# A nanobody at the surface of YjhB

The starting design is a 115-residue nanobody that sits against YjhB, a NUDIX-family ADP-ribose pyrophosphatase from Actinomycetes. Its CDR3 loop makes most of the contacts, with CDR1 and CDR2 alongside.

Target: MVTPENVLVAAGVLVRQQLGGQVLLQLRSDDGTWGLPGGRLEPGETLERAARRELWEETGLTAGQLRQLDVYSGPEFVVRYPDGYAAYVVGATFETSEFSGRLRADDAGETAGLAWFSEDRLPVQVNPYNRLVLRRAGLQL

Starting nanobody: QLQLVESGGGLVQAGGSMRLSCAASRNHRFVYVGWHRQAPGKQRELVAKIIDGSINYADSVKGRFTISRDNTKNTVYLQMNSLKVEDTAVYYCAAQRFFRMTLYWGQGTQVTVSS

Folding the sequences together gives this model.
């Protein structure tokens, strides 16, 4: 594996239902694995704005109050693309139980599903990157 | 689904110029945008790309072609100058979002360079 020469910044959201405490996960079309809604920090955005924007774009939900839950970095957080571009990821995980809107997958076709999970029955199909993100957020995987 | 639509192709004389456009159906942030071409009987080849802000060109077009993007219009351009007959091909736009492995392709636009 070639050592990444780039850094990307990402933000994601752990959405919890107030009743039952279920968490929202997103199934990716490209690799068939579950993870948090989230994506890249764009130039000029705060981490919170990026998290809020990505949640809305990918799920249709508008978050109320967001709490910064975690900031992660290090050699285990890498994204690799088919043409050889690779980056270390510095990312933030936010949490909220205050949200509105109706769930919908984004219309680009890159989300194969959205579902609520009990914390004791999380899905098995989670890639290594997202497994670490979720464990750091306090979920048992 | 994300759709990419190319335009601007056609017939041009050798030595001439032409500008291709590729419009995305949605305002997405792409890690990769690029132009590829396929001449009759040949494999599709990279012409120019932008990957996370870095621009690269195939050797055969360096100094003659310029790739650019206008994020306010969700459009990628290929300016082709000093065209040669060997530039004749179907030109395809391609794009890939951050944190996604799927590469999306347009339907292509024909460029024909006559002597």
């Amino acid at each position: 594996m070639v050592t990444p020469e780039n850094v990307l910044v990402a933000a994601g959201v752990l959405v919890r239902q107030q009743l039952g405490g279920q968490v929202l996960l997103q199934l990716r079309s490209d690799d068939g694995t579950w993870g948090l809604p989230g994506g890249r920090l764009e130039p000029g955005e705060t981490l919170e704005r990026a998290a809020r924007r990505e949640l809305w774009e990918e799920t249709g939900l508008t978050a109320g109050q967001l709490r910064q839950l975690d900031v992660y970095s290090g050699p285990e957080f890498v994204v690799r693309y088919p043409d050889g571009y690779a980056a270390y990821v510095v990312g933030a995980t936010f949490e909220t139980s205050e949200f509105s809107g109706r769930l919908r997958a984004d219309d680009a076709g890159e989300t194969a599903g959205l579902a609520w999970f009990s914390e004791d029955r999380l899905p098995v199909q989670v890639n290594p990157y997202n497994r670490l993100v979720l464990r750091r957020a306090g979920l048992q995987l | 689904q994300l759709q990419l639509v190319e335009s601007g192709g056609g017939l041009v004389q050798a030595g001439g110029s032409m500008r291709l456009s590729c419009a995305a159906s949605r305002n997405h942030r792409f890690v990769y945008v690029g132009w590829h071409r396929q001449a009759p009987g040949k494999q599709r080849e990279l012409v120019a790309k932008i990957i996370d802000g870095s621009i690269n060109y195939a050797d055969s077009v360096k100094g003659r072609f310029t790739i650019s993007r206008d994020n306010t219009k969700n459009t990628v351009y290929l300016q082709m100058n000093s065209l040669k007959v060997e530039d004749t091909a179907v030109y395809y736009c391609a794009a890939q979002r951050f944190f996604r492995m799927t590469l999306y392709w347009g339907q292509g636009t024909q460029v024909t360079v006559s002597s």

The structures, and every verdict on whether binding rises, falls or holds, are computed rather than measured. Numbering is sequential along each chain, with no antibody scheme. Each step makes swaps in the parent, the best nanobody so far.

## CDR1 and its neighbouring loops

Problem: Binder R26 forms a salt bridge with target D107. What does R26I do?

Solution: Predicted binding is essentially unchanged, and the parent stays. Isoleucine rests against target D107 and A108, so packing may make up for the lost charge pair.

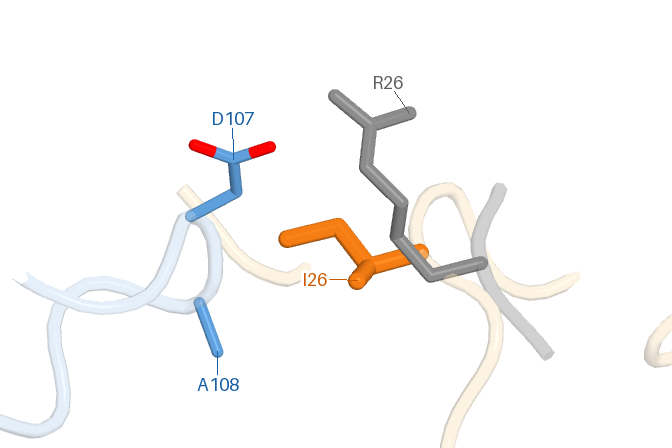
R26I beside target D107 and A108, with the old side chain gray, the new one orange and target residues blue. Only one of the repeated predictions is pictured each time, with dashes for its possible hydrogen bonds; the text counts only contacts that most of the models share.

Problem: Binder R26 and R29 pair with target D107 and E42, V31 lies against target Y81 and Y85, and D52 hydrogen-bonds to that same Y85. How does R26N/R29Y/V31G/D52F fare?

Solution: The set is predicted to weaken binding and is dropped. The variant cannot be placed reliably, and no single swap can be blamed.

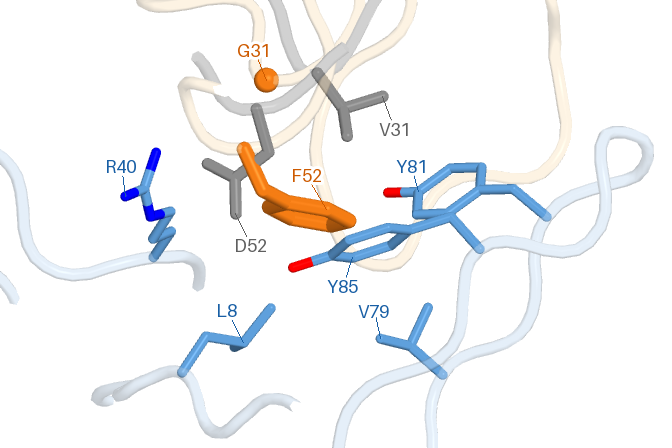
D52F and V31G with target L8, R40, V79, Y81 and Y85.

Problem: Binder R29 pairs with target E42, Y32 grazes target D83, F98 meets target L8 and R40, and Y104 hydrogen-bonds to target E110. What follows from R29P/Y32W/F98L/Y104H?

Solution: Predicted binding is reduced, so the parent stands. The pose is uncertain, though the lost charge or the lost ring at position 98 could contribute.

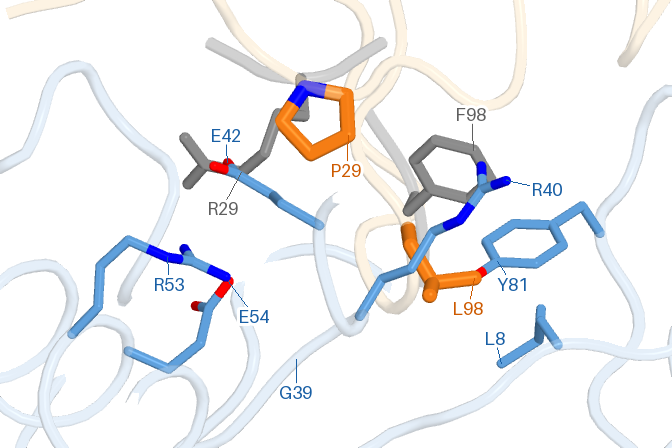
F98L and R29P with target residues including L8, R40 and E42.

## CDR3 and the surrounding contacts

Problem: Binder F99 nestles among target L8, A10, G39, R40, V79 and V89, while its backbone hydrogen-bonds to target R28 and Y81. What does F99D do?

Solution: It is predicted to destabilize the complex and is not kept. No dependable pose emerges, but a small, charged side chain probably suits this largely nonpolar pocket poorly.

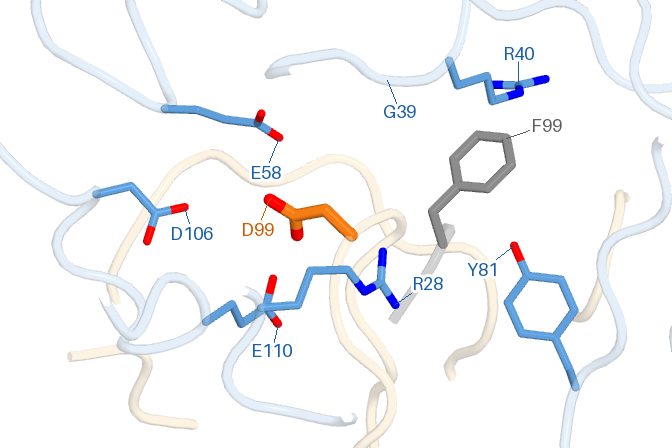
F99D laid onto the parent's pose, near target R28, G39, R40 and Y81.

Problem: Binder I51 and D52 contact target Y85, R100 forms salt bridges with target E58 and E110, and T102 brushes target D30. How does I51L/D52G/R100Y/T102A compare?

Solution: These swaps are expected to reduce affinity and are set aside. The new contacts are unresolved, and losing the arginine's charge is only one possible cause.

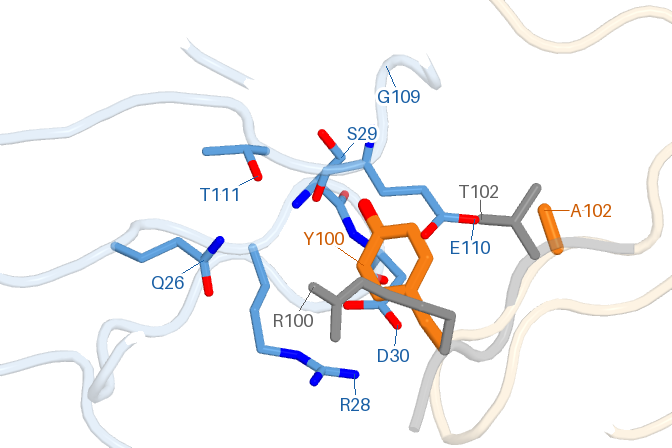
R100Y and T102A laid onto the parent's pose, near target R28, D30 and E110.

Problem: Binder Q96 only just reaches target Y81 and P82. What happens with Q96W?

Solution: Predicted binding is reduced, and glutamine stays. Tryptophan may be too bulky here, although there is no trustworthy pose to show it.

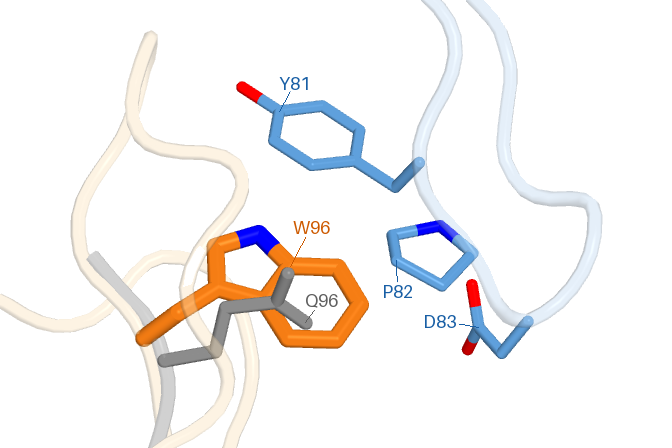
Q96W with target Y81, P82 and D83.

Problem: Binder R97 forms salt bridges with target D106 and E110. What is the effect of R97L?

Solution: The swap is predicted to weaken binding and is discarded. Its placement is uncertain, but leucine cannot pair with the acids, which likely matters.

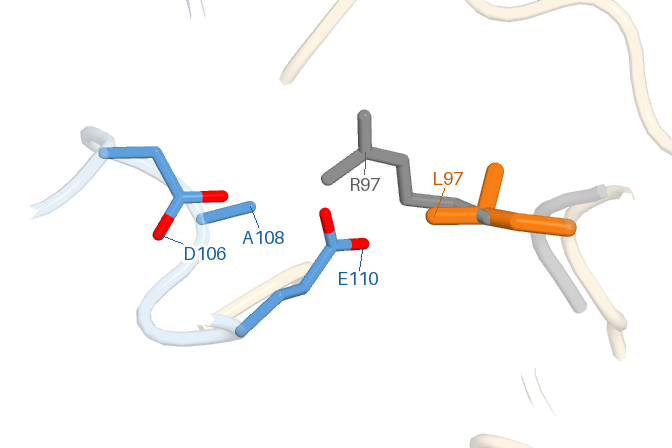
R97L with target D106, A108 and E110.

Problem: What if R97G removes that side chain from beside target D106 and E110 altogether?

Solution: Glycine is expected to reduce affinity, so the parent remains. The model settles on no clear pose; added loop flexibility may compound the loss of charge.

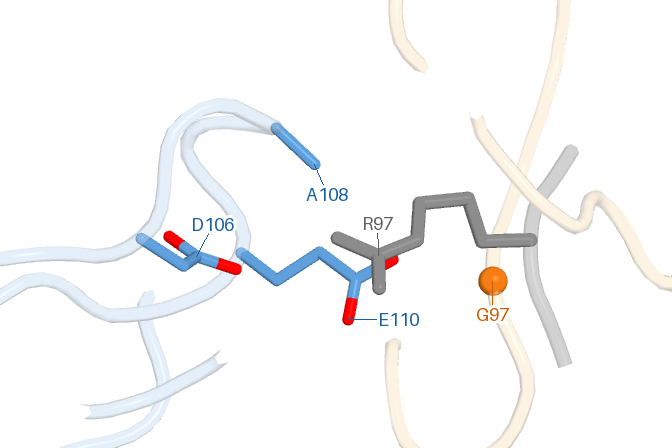
R97G with target D106, A108 and E110.

Problem: How does R97N, which offers the same target acids a neutral amide, fare?

Solution: It is predicted to destabilize the complex, and arginine stays. The geometry is again unresolved. Leucine, glycine and asparagine all lack a long, positively charged side chain, which suggests that this patch favors one.

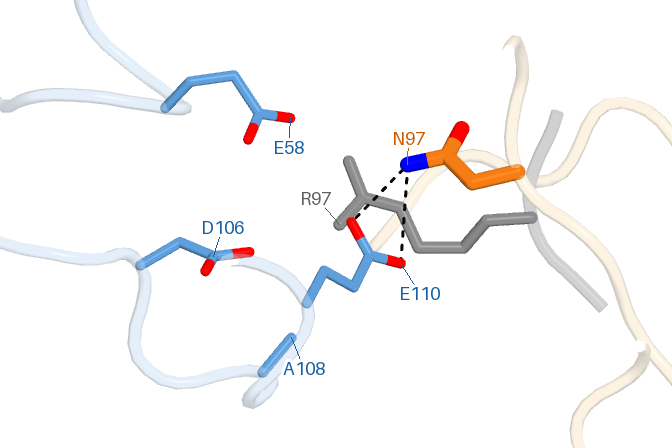
R97N with target E58, D106, A108 and E110.

Problem: Binder F98 lies against target L8 and R40. What does F98Y do?

Solution: Predicted binding is greatly improved, and this variant becomes the parent. Tyrosine touches the same residues, so the contacts do not explain the gain. Its hydroxyl may suit the polar surroundings of target R40 while the ring preserves the packing.

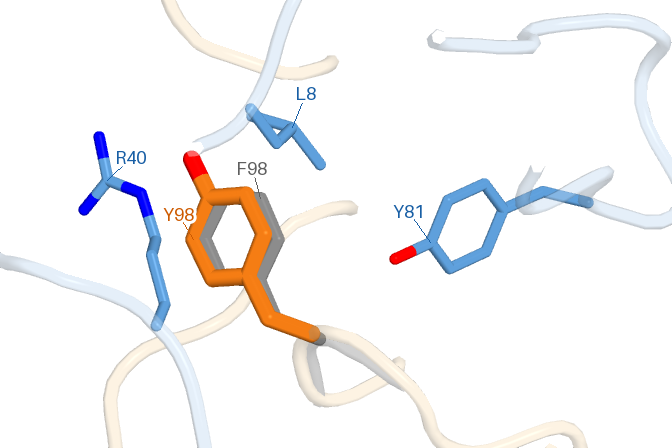
F98Y with target L8, R40 and Y81.

## The target's tyrosines and acidic loops

Problem: Binder V31 rests against target Y81 and Y85. What comes of V31L?

Solution: The swap is expected to enhance affinity and is carried forward. Leucine meets the same rings, perhaps filling the space beside them more fully. Elsewhere, binder Y104 loses a hydrogen bond to the backbone of target A108.

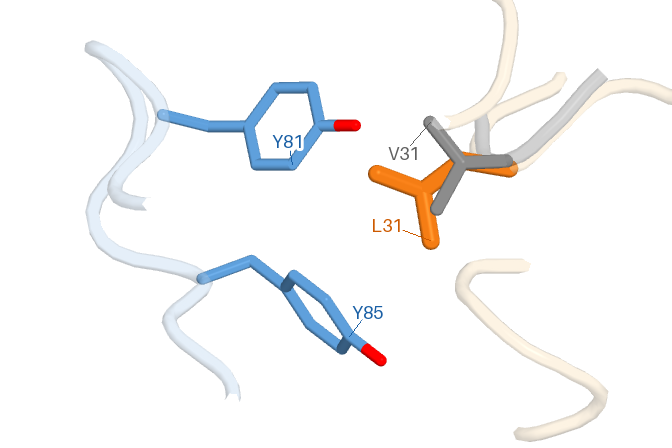
V31L with target Y81 and Y85.

Problem: In this parent, binder R29 pairs with target E42 and E57, close to target R53. Binder Q96 meets target Y81, Y98 meets target L8 and R40, and M101 meets target D30 and Y81. How does R29D/Q96R/Y98P/M101Q fare?

Solution: Predicted binding is about the same, and the parent is retained. Binder D29 and D52 form salt bridges with target R40, as does R96 with target D83. Binder Q101 and Y104 gain hydrogen bonds to the backbones of target R80 and A108, respectively. However, binder P98 loses touch with target L8, and D29 sits near the like-charged target E42, so gains and losses may cancel.

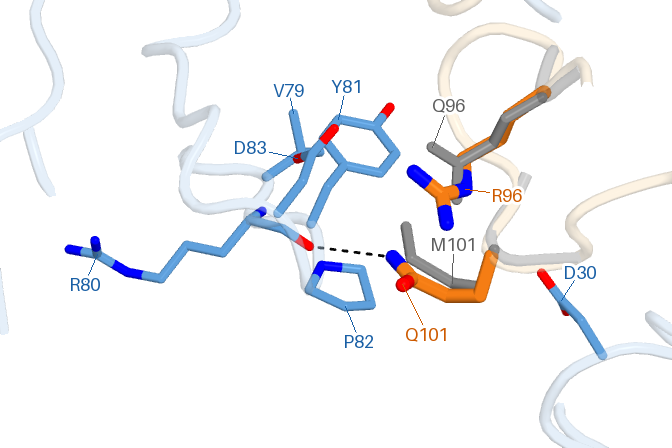
M101Q and Q96R with target residues including D30, R80, Y81 and D83.

Problem: Binder R26 pairs with target D107, R29 with target E42 and E57, and R97 with target D106 and E110, while Q96 leans on target Y81. What does R26H/R29G/Q96R/R97K do?

Solution: The combination is predicted to strengthen binding and becomes the parent. Binder H26 hydrogen-bonds to target D107 and touches A108 beside it, while R96 adds a salt bridge to target D83. Binder K97 keeps the bridge to target E110, G29 makes no lasting contact, and R100 settles against target R28. The new charge pair may help, but this step isolates no swap.

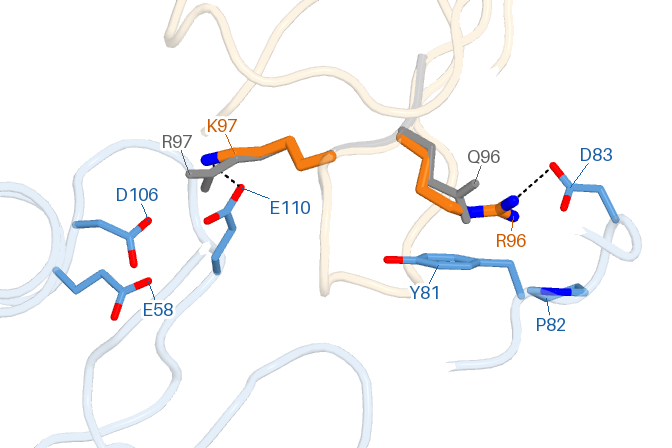
R97K and Q96R with target residues including Y81, D83, D106 and E110.

## Charged contacts and nearby packing

Problem: Binder R100 bridges target E58 and E110 while lying against the like-charged target R28. What happens with R100G?

Solution: Predicted binding is sharply reduced, and arginine stays. Glycine merely skims target R28, D30 and Y81, and binder H26 loses its packing against target D107. The arginine's salt bridges and bulk apparently far outweigh any repulsion.

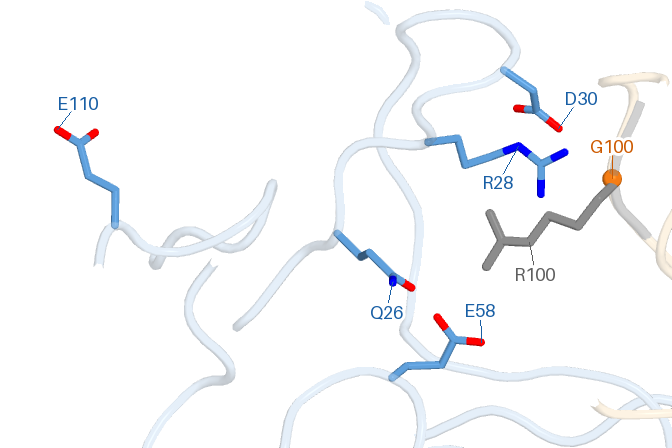
R100G with target Q26, R28, D30, E58 and E110.

Problem: Binder G29 has no consistent partner on the target. What does restoring arginine with G29R do?

Solution: Predicted binding is effectively unchanged, so glycine remains. The salt bridge with target E42 returns but seems to add little, perhaps because water competes for these charges.

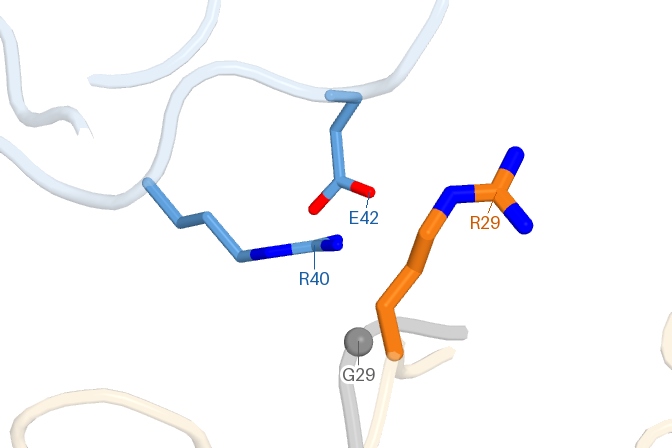
G29R with target R40 and E42.

Problem: Binder K97 pairs with target E110. How does K97R compare?

Solution: Affinity is expected to hold about steady, and lysine is kept. Arginine also reaches target D106, yet either long, positive side chain appears sufficient. These reversals point to R26H, Q96R or both as the source of the earlier combined gain.

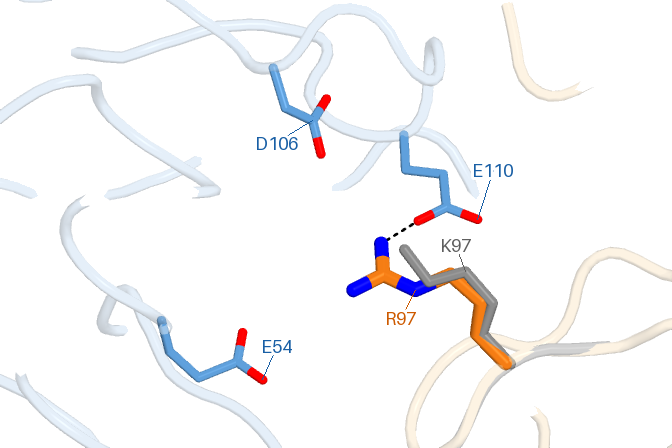
K97R with target E54, D106 and E110.

Problem: Binder L31 meets target Y81 and Y85, D52 hydrogen-bonds to target Y85, M101 lies against target D30 and Y81, and T102 grazes target D30. What follows from L31Q/D52L/M101K/T102G?

Solution: The set is predicted to destabilize the complex and is not adopted. The nanobody takes a different pose, with L52 against target Y81, P82 and D83, and Q31 scarcely reaching that tyrosine. Binder K101 meets target E58 near the like-charged target R28, and G102 has no stable contact. Disrupted packing around the target's tyrosines is a plausible cause, though the swaps cannot be separated.

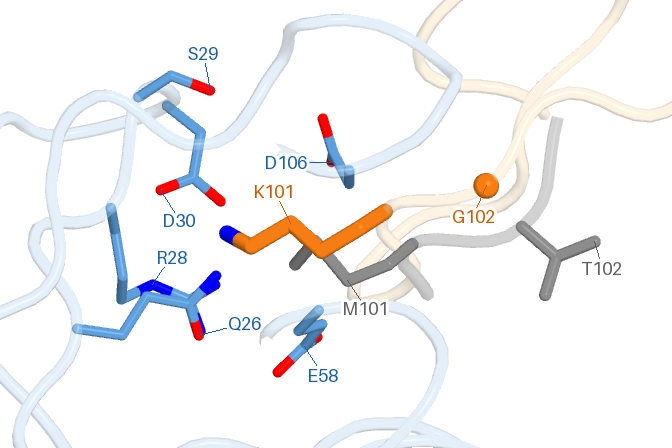
M101K and T102G, with the parent laid onto the new pose, near target R28, D30 and E58.

Problem: Binder Y98 rests against target L8 and R40. What does Y98P do on its own?

Solution: It is predicted to weaken binding, so tyrosine stays. Proline keeps contact with target R40 but not L8. Binder H26 also loses target A108, while D52 gains a salt bridge to target R40. The missing aromatic ring probably matters, and companion swaps may have masked its loss when proline appeared earlier.

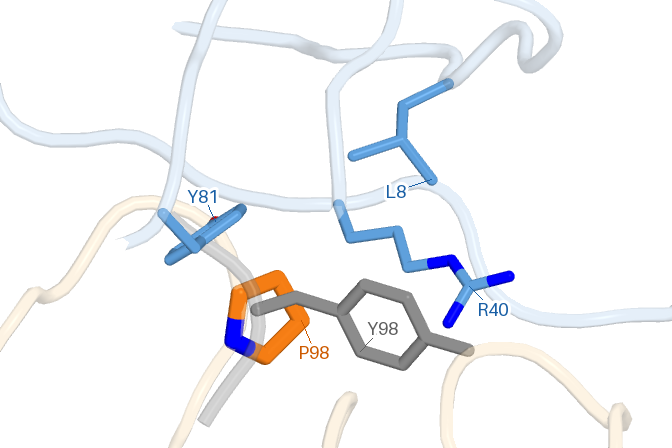
Y98P with target L8, R40 and Y81.

## The whole interface

The best design overall carries R26H/R29G/V31L/Q96R/R97K/F98Y. Its predicted binding is greatly improved over the start, and its interface is modelled with moderate confidence.

Final nanobody: QLQLVESGGGLVQAGGSMRLSCAASHNHGFLYVGWHRQAPGKQRELVAKIIDGSINYADSVKGRFTISRDNTKNTVYLQMNSLKVEDTAVYYCAARKYFRMTLYWGQGTQVTVSS

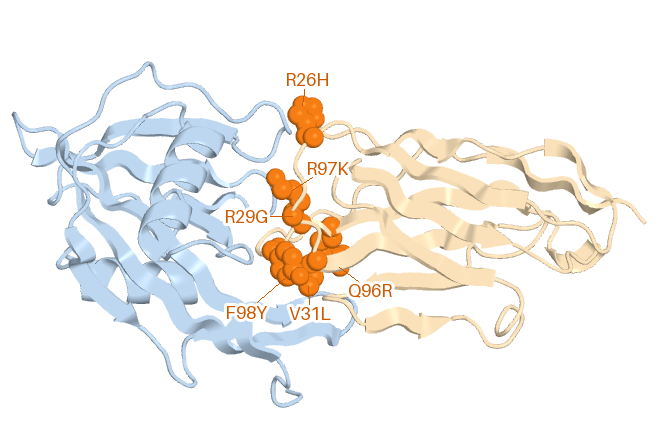
The final complex, with the target pale blue, the binder pale orange and side chains that differ from the start as orange spheres.

The predictions favor a CDR3 with an aromatic centre flanked by positive charges. Binder F99 fills the pocket around target L8, A10, V79 and V89, and position 98 does best with tyrosine. Binder position 100 favors arginine facing target E58 and E110, while position 97 accepts lysine or arginine.

Around this core, leucine is preferred to valine at binder position 31, against target Y81 and Y85. Binder R96 near target D83 and H26 near target D107 belong to the favored combination, though neither is tested alone. Position 29 takes glycine or arginine about equally well.

The predictions argue against aspartate at binder position 99, tryptophan at 96, proline at 98, glycine at 100 and loss of the positive charge at 97. They also suggest judging each salt bridge by its setting, since adding one to target E42 or D106 brings no clear predicted gain.